# Antibody Fv variants against HigA

The target was the putative killer suppression protein HigA from Pseudomonadota.

Target sequence: MEIIFATKKMQKIMNNECEMQKVYGQHRARKLQRVLYSLRAVSTLAELGAPYSPPHRCHELTGDKKRLLSLDLDHPYRLLFEPYHDPIPTKEDGGLDWSKITCIKVLSITDTH

Starting Fv, numbered sequentially along each chain: VH: QVQLQESGPGLVKPSETLSLTCTVSGFSVTKYNSHWVRQAPGKGLEWLGVIAYRGKTVYNTPFTSRLTISVDTSKNQFSLKLSSVTAADTAVYYCARTYRGALDHWGQGTLVTVSS VL: EIVLTQSPDFQSVTPKEKVTITCRASQSVDGRLHWYQQKPDQSPKLLIKDAEFSASGIPSRFSGSGSGTDFTLTINSLEAEDAATYYCQQTYSSLRTFGQGTKLEIK

A model of the two together, with the target as the first chain:
Amino acid sequence: MEIIFATKKMQKIMNNECEMQKVYGQHRARKLQRVLYSLRAVSTLAELGAPYSPPHRCHELTGDKKRLLSLDLDHPYRLLFEPYHDPIPTKEDGGLDWSKITCIKVLSITDTH
Amino acid sequence: QVQLQESGPGLVKPSETLSLTCTVSGFSVTKYNSHWVRQAPGKGLEWLGVIAYRGKTVYNTPFTSRLTISVDTSKNQFSLKLSSVTAADTAVYYCARTYRGALDHWGQGTLVTVSS
Amino acid sequence: EIVLTQSPDFQSVTPKEKVTITCRASQSVDGRLHWYQQKPDQSPKLLIKDAEFSASGIPSRFSGSGSGTDFTLTINSLEAEDAATYYCQQTYSSLRTFGQGTKLEIK
């Protein structure tokens, strides 16, 4: 699946193992490398498995106006991203159609607390 | 070798329908979103609307009652029809494409004058 | 509707100067802001996509920055061929909008 990044700084860091280790530390960098590899290997977001399924526990976030998604890194950190489509693929009920998401934009790594 | 080319009449009478076709090459209209943008003489760019690669349309608010954008996948073309034109619709009309946001390729533009 | 306000509307510039053009959105567009260059009697050309990322074949003197509501296009060492009108565009909303344009002329 195609991955783009919200900023040039993030793109530089996340495309370089040494930069990932420098910025995030060895443990988080290793988790991040596995997550990015898994995302690149699938053709659609649906191929990661059902929402909340291990090991990634990928799921849609709730809240107004945004259709963001979260993936697990090293606890308590999450990879925050959005579908990068125009228009955004949705089901008839209004939820995201993961079988049609082929590109994502990585927004940040966040501590959920 | 991505190319877009506008074609159609350069002169349209008031109250009639402005009709343009964009012929594309180097890509398929079934894989990209197809846009129309116009520019009145000496003025800025105005986004008119889009037809997404699966056929969903979005029109700019002032044009929702007058504008139709359609695609002909067999000819690899998309079209614009703007009904009930006035002198205010005199502009250069551009076709353009997006993959996922930015208008990355544009046609050369065609001037359409609305005059009696 | 998201209104984009560019500044300045017009600027007369000397070659080799650093030029800065701003675009302010009436509400957050996150990073879904793009910059186009339009030379006289030509079609617009994509310069910068998603606030910061250069389009293919764009000279390195062009750079973009910003997020949310405030965005900047910078030309680090202006060349004569950069005389053009520059537009920002947001694609955060399904109703895409352009800024009013910034015209650069060479002194």

All structures and effects on binding described here were computed, not measured.

1. The heavy p.Ala52Tyr variant's predicted grip on the target was tighter than the starting design's. In CDR-H2, alanine had reached only target Pro87, whereas tyrosine lay against both Asp86 and Pro87, probably helping by covering more of that loop. An unfavorable approach of light Asp30 to target Glu82 also disappeared. This variant became the incumbent.

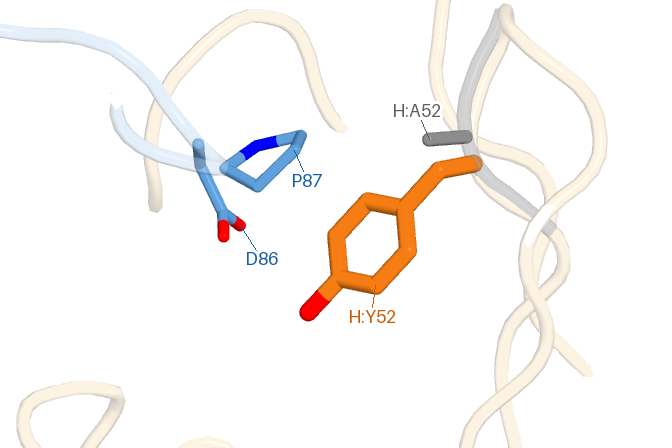
Heavy p.Ala52Tyr beside target Asp86 and Pro87, with the old side chain gray, the new one orange and target residues blue. The close-ups each come from a single predicted structure, whose polar contacts are dashed; some don't hold up in repeat predictions, and the text doesn't count them.

2. The binder bearing light p.Phe53Tyr was predicted to engage the target far less tightly than the incumbent did. The CDR-L2 phenylalanine had rested on target Ala6, Thr7 and Lys8. The variant could not be placed reliably, so its contacts offered no explanation, and phenylalanine stayed.

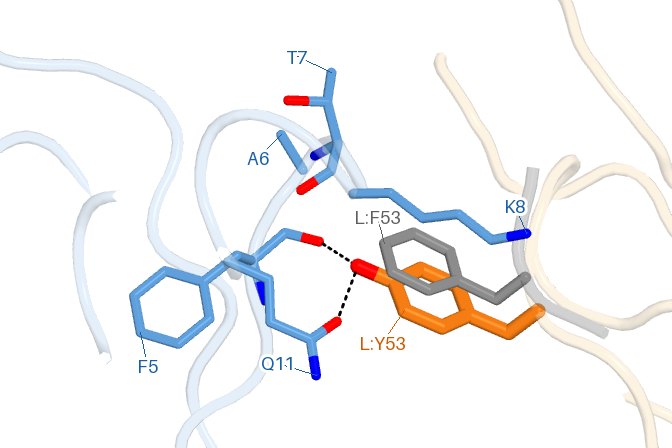
Light p.Phe53Tyr with target Phe5 through Lys8 and Gln11.

3. Modelled engagement by the heavy p.Asn33Lys variant waned sharply. The CDR-H1 asparagine had hydrogen-bonded to the backbone of target Asp86. A long, charged lysine may be unable to replace that bond, though the variant's pose was too uncertain to tell. It was dropped.

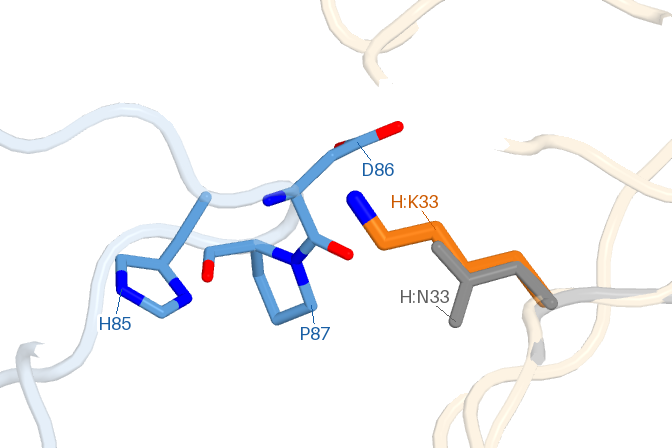
Heavy p.Asn33Lys, overlaid on the incumbent's pose, with target His85, Asp86 and Pro87.

4. With heavy p.Gly101Phe, the computed grip was tighter than before. Glycine at this CDR-H3 position had made no consistent contact, while phenylalanine lay across target Tyr84, His85 and Asp86. The ring presumably filled vacant space against the loop, and it was carried forward.

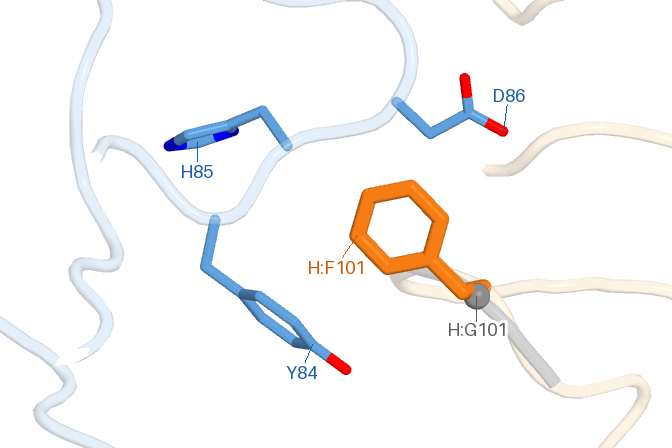
Heavy p.Gly101Phe with target Tyr84, His85 and Asp86.

5. Light p.Phe53Tyr, tried again on the new incumbent, gave a binder expected to engage less tightly. Tyrosine hydrogen-bonded to the backbone of target Phe5 and Thr7 and still leaned on Lys8, but no longer packed against Ala6 or Thr7. Heavy Arg100 also lost contact with target His85. The new bonds apparently did not repay the lost packing, and the incumbent stood.

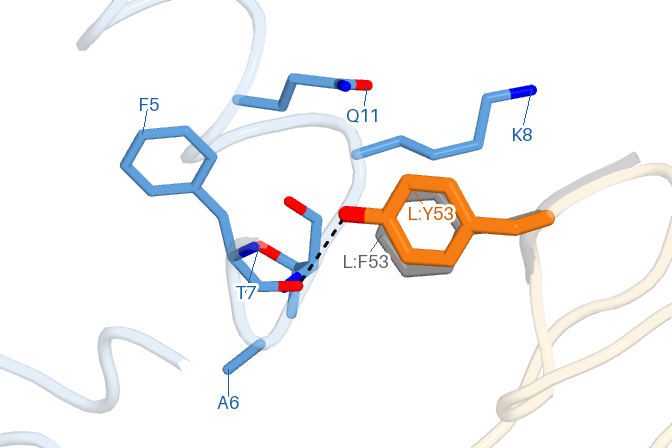
Light p.Phe53Tyr beside target Phe5 through Lys8 and Gln11.

6. Predicted engagement by the heavy p.Asn33Glu variant weakened. Glutamate only grazed target Asp86, without the backbone hydrogen bond, and heavy Arg100 came away from target His85. Losing the bond was the likely cost, perhaps compounded by placing one acid near another. Asparagine was retained.

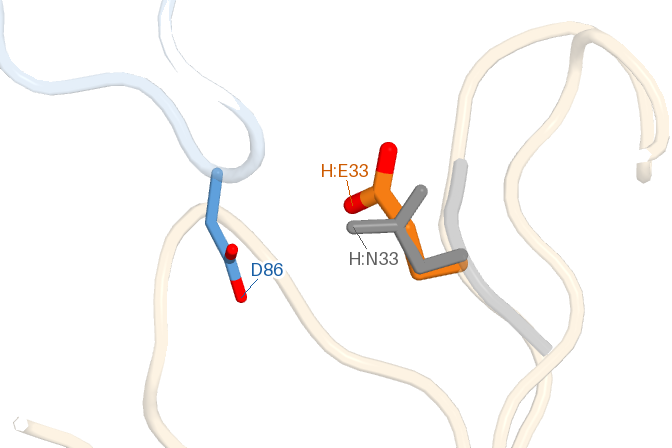
Heavy p.Asn33Glu with target Asp86.

7. The heavy p.Tyr52His variant's modelled grip was about as tight as before. Histidine covered target Asp86 and Pro87 as tyrosine had, suggesting that a flat ring mattered more here than the hydroxyl did. The incumbent kept tyrosine.

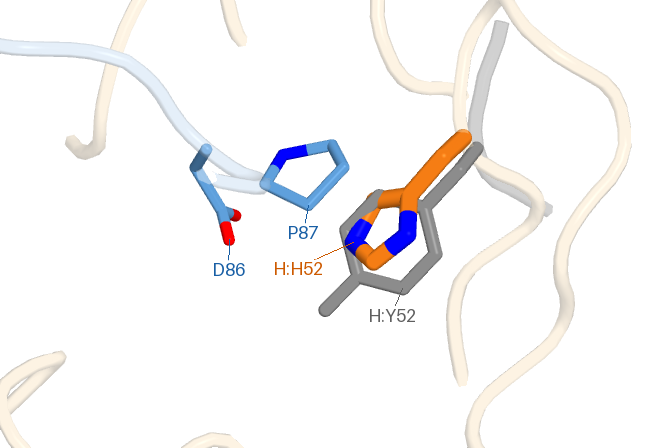
Heavy p.Tyr52His with target Asp86 and Pro87.

8. The binder bearing light p.Tyr92Phe was predicted to engage about as tightly as the incumbent. Neither ring at this CDR-L3 position touched the target consistently, so the hydroxyl probably had little to contribute. The substitution was not adopted.

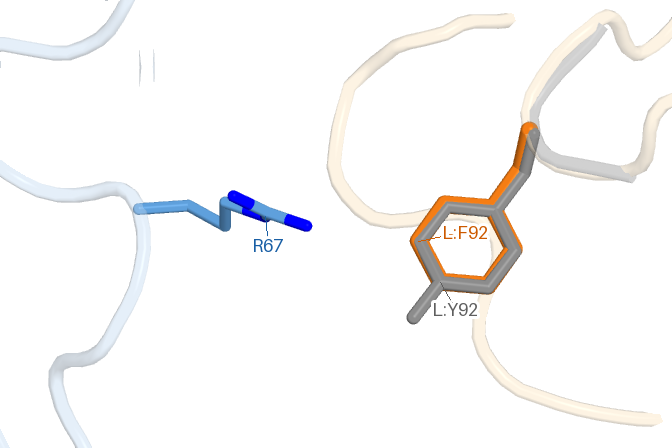
Light p.Tyr92Phe with target Arg67.

9. Computed engagement by the heavy p.Arg54Asn variant intensified. The CDR-H2 arginine had pressed against target Lys100, bringing two positive charges together. Asparagine merely brushed target Pro87, while neighboring heavy Tyr53 settled onto that proline. Relief of repulsion, the added packing or both could explain the gain, and this variant became the incumbent.

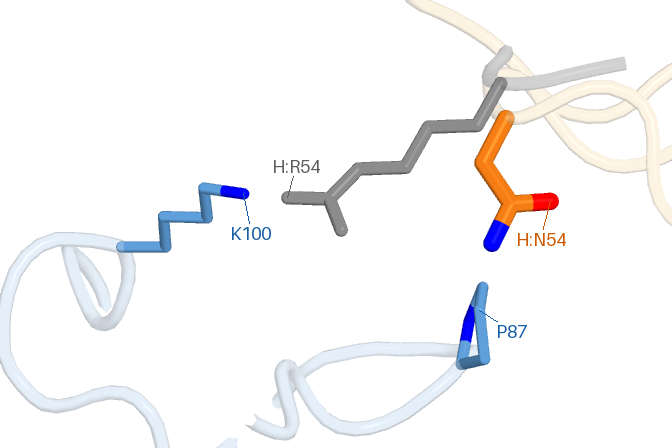
Heavy p.Arg54Asn with target Pro87 and Lys100.

10. The light p.Glu52Asp variant's predicted grip was looser than before. The CDR-L2 glutamate had lain along target Thr7 and Lys8 and hydrogen-bonded to the Lys8 backbone. Aspartate, a methylene shorter, kept only the Lys8 packing and seemed to lack the reach. A new hydrogen bond from heavy Tyr99 to target Glu2 did not compensate, so glutamate stayed.

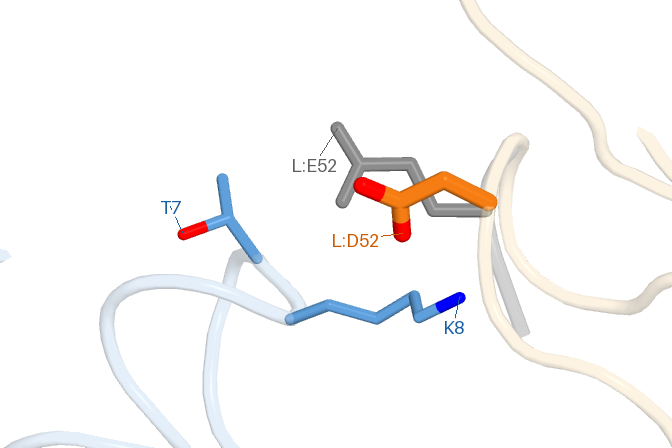
Light p.Glu52Asp with target Thr7 and Lys8.

11. With heavy p.Phe101Ile, the modelled binder engaged less tightly than the incumbent did. Isoleucine still met target Tyr84 but missed His85 and Asp86, and light Glu52 slipped off target Thr7. The smaller, branched side chain probably could not span the loop, and phenylalanine was kept.

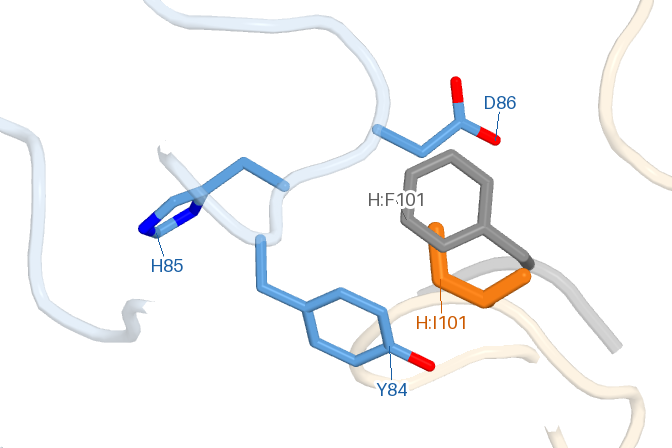
Heavy p.Phe101Ile with target Tyr84, His85 and Asp86.

12. Predicted engagement by the light p.Glu52Tyr variant fell steeply. Tyrosine contacted target Ala6, Thr7 and Lys8, and its hydrogen bond went to the backbone of Thr7 rather than Lys8. Meanwhile light Phe53 lost its hold on target Ala6 and Thr7, suggesting that the new ring had crowded out its neighbor. This round left the incumbent unchanged.

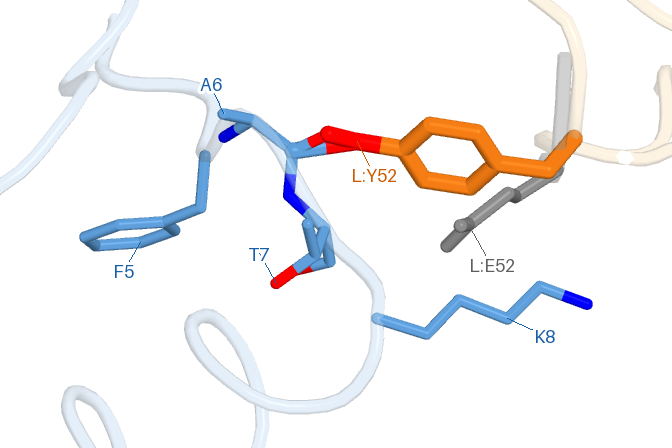
Light p.Glu52Tyr with target Phe5 through Lys8.

13. The heavy p.Asn33Val variant's computed grip was looser than the incumbent's. Valine, whose side chain cannot hydrogen-bond, scarcely reached target Asp86. Heavy Tyr52 gained a hydrogen bond to that aspartate, but this apparently did not replace the asparagine's bond to the backbone. Valine was set aside.

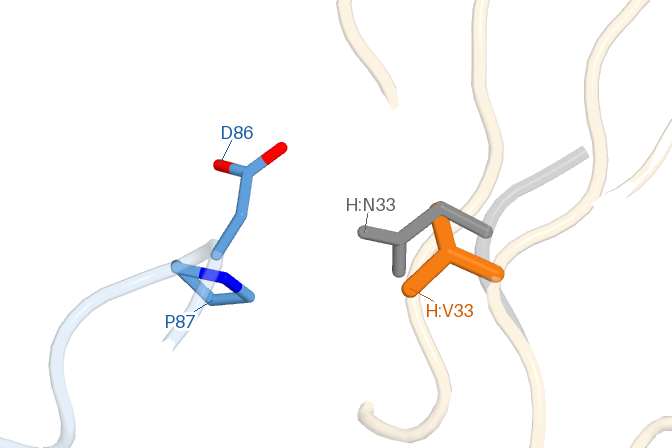
Heavy p.Asn33Val with target Asp86 and Pro87.

14. The binder bearing light p.Ser94Thr was expected to engage about as tightly as the incumbent. Neither residue made lasting target contact from this CDR-L3 position, which fits an added methyl having little effect. Serine remained.

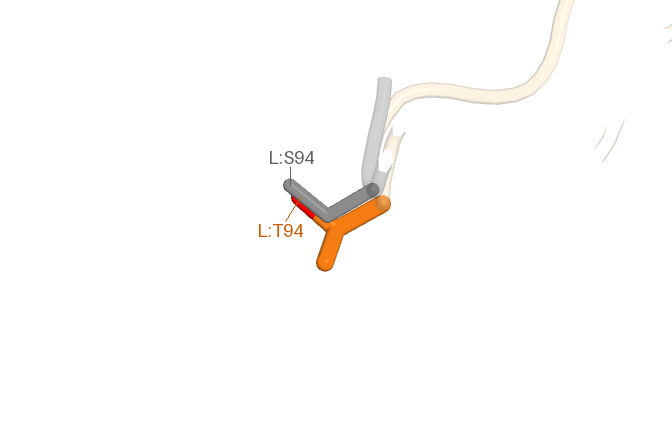
Light p.Ser94Thr, with no target residue near enough to draw.

15. Modelled engagement by the light p.Arg32Gly variant persisted essentially unchanged. The CDR-L1 arginine had formed a salt bridge with target Glu82, whereas glycine made no stable contact. The contacts did not explain why losing the bridge cost so little. The incumbent kept arginine.

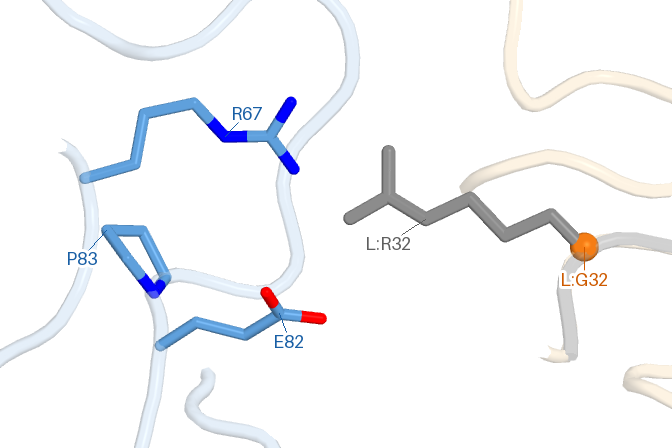
Light p.Arg32Gly with target Arg67, Glu82 and Pro83.

The best design combined heavy p.Ala52Tyr, p.Arg54Asn and p.Gly101Phe. It had a confidently modelled interface and was predicted to bind far more tightly than the starting Fv.

Final sequence: VH: QVQLQESGPGLVKPSETLSLTCTVSGFSVTKYNSHWVRQAPGKGLEWLGVIYYNGKTVYNTPFTSRLTISVDTSKNQFSLKLSSVTAADTAVYYCARTYRFALDHWGQGTLVTVSS VL: EIVLTQSPDFQSVTPKEKVTITCRASQSVDGRLHWYQQKPDQSPKLLIKDAEFSASGIPSRFSGSGSGTDFTLTINSLEAEDAATYYCQQTYSSLRTFGQGTKLEIK

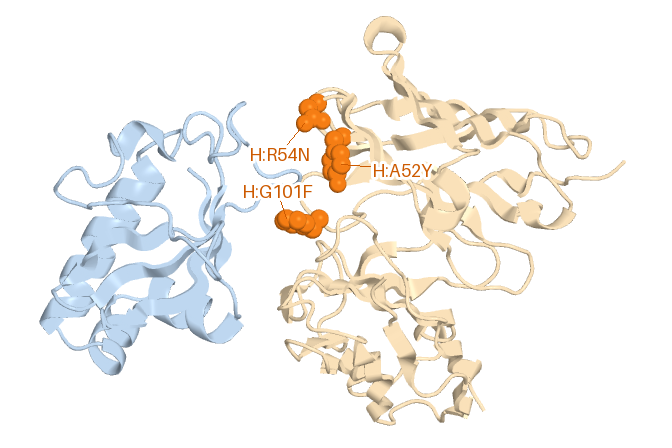
The whole final complex, with the target pale blue, the binder pale orange and side chains that differ from the start as orange spheres.

The predictions favored a binder that covered the target loop from Tyr84 to Pro87 with aromatic rings: tyrosine or histidine at heavy 52, and phenylalanine rather than glycine or isoleucine at heavy 101. At heavy 33 they preferred asparagine, bonded to the target Asp86 backbone, over lysine, glutamate or valine. At heavy 54, neutral asparagine outranked arginine, so positive charge near target Lys100 appeared worth avoiding.

Against target Ala6 to Lys8, the models favored light Glu52 and Phe53. Even shortening the acid or adding a hydroxyl to the ring was penalized, and tyrosine at light 52 fared very poorly.

The final model also held salt bridges from heavy Arg100 to target Glu2 and from light Arg96 to target Asp86, plus a hydrogen bond from light Asp50 to target Tyr84, although no round tested these. Light 32, 92 and 94 tolerated the substitutions tried. Above all, the predictions favored adding aromatic cover on the heavy side while leaving heavy Asn33, light Glu52 and light Phe53 undisturbed.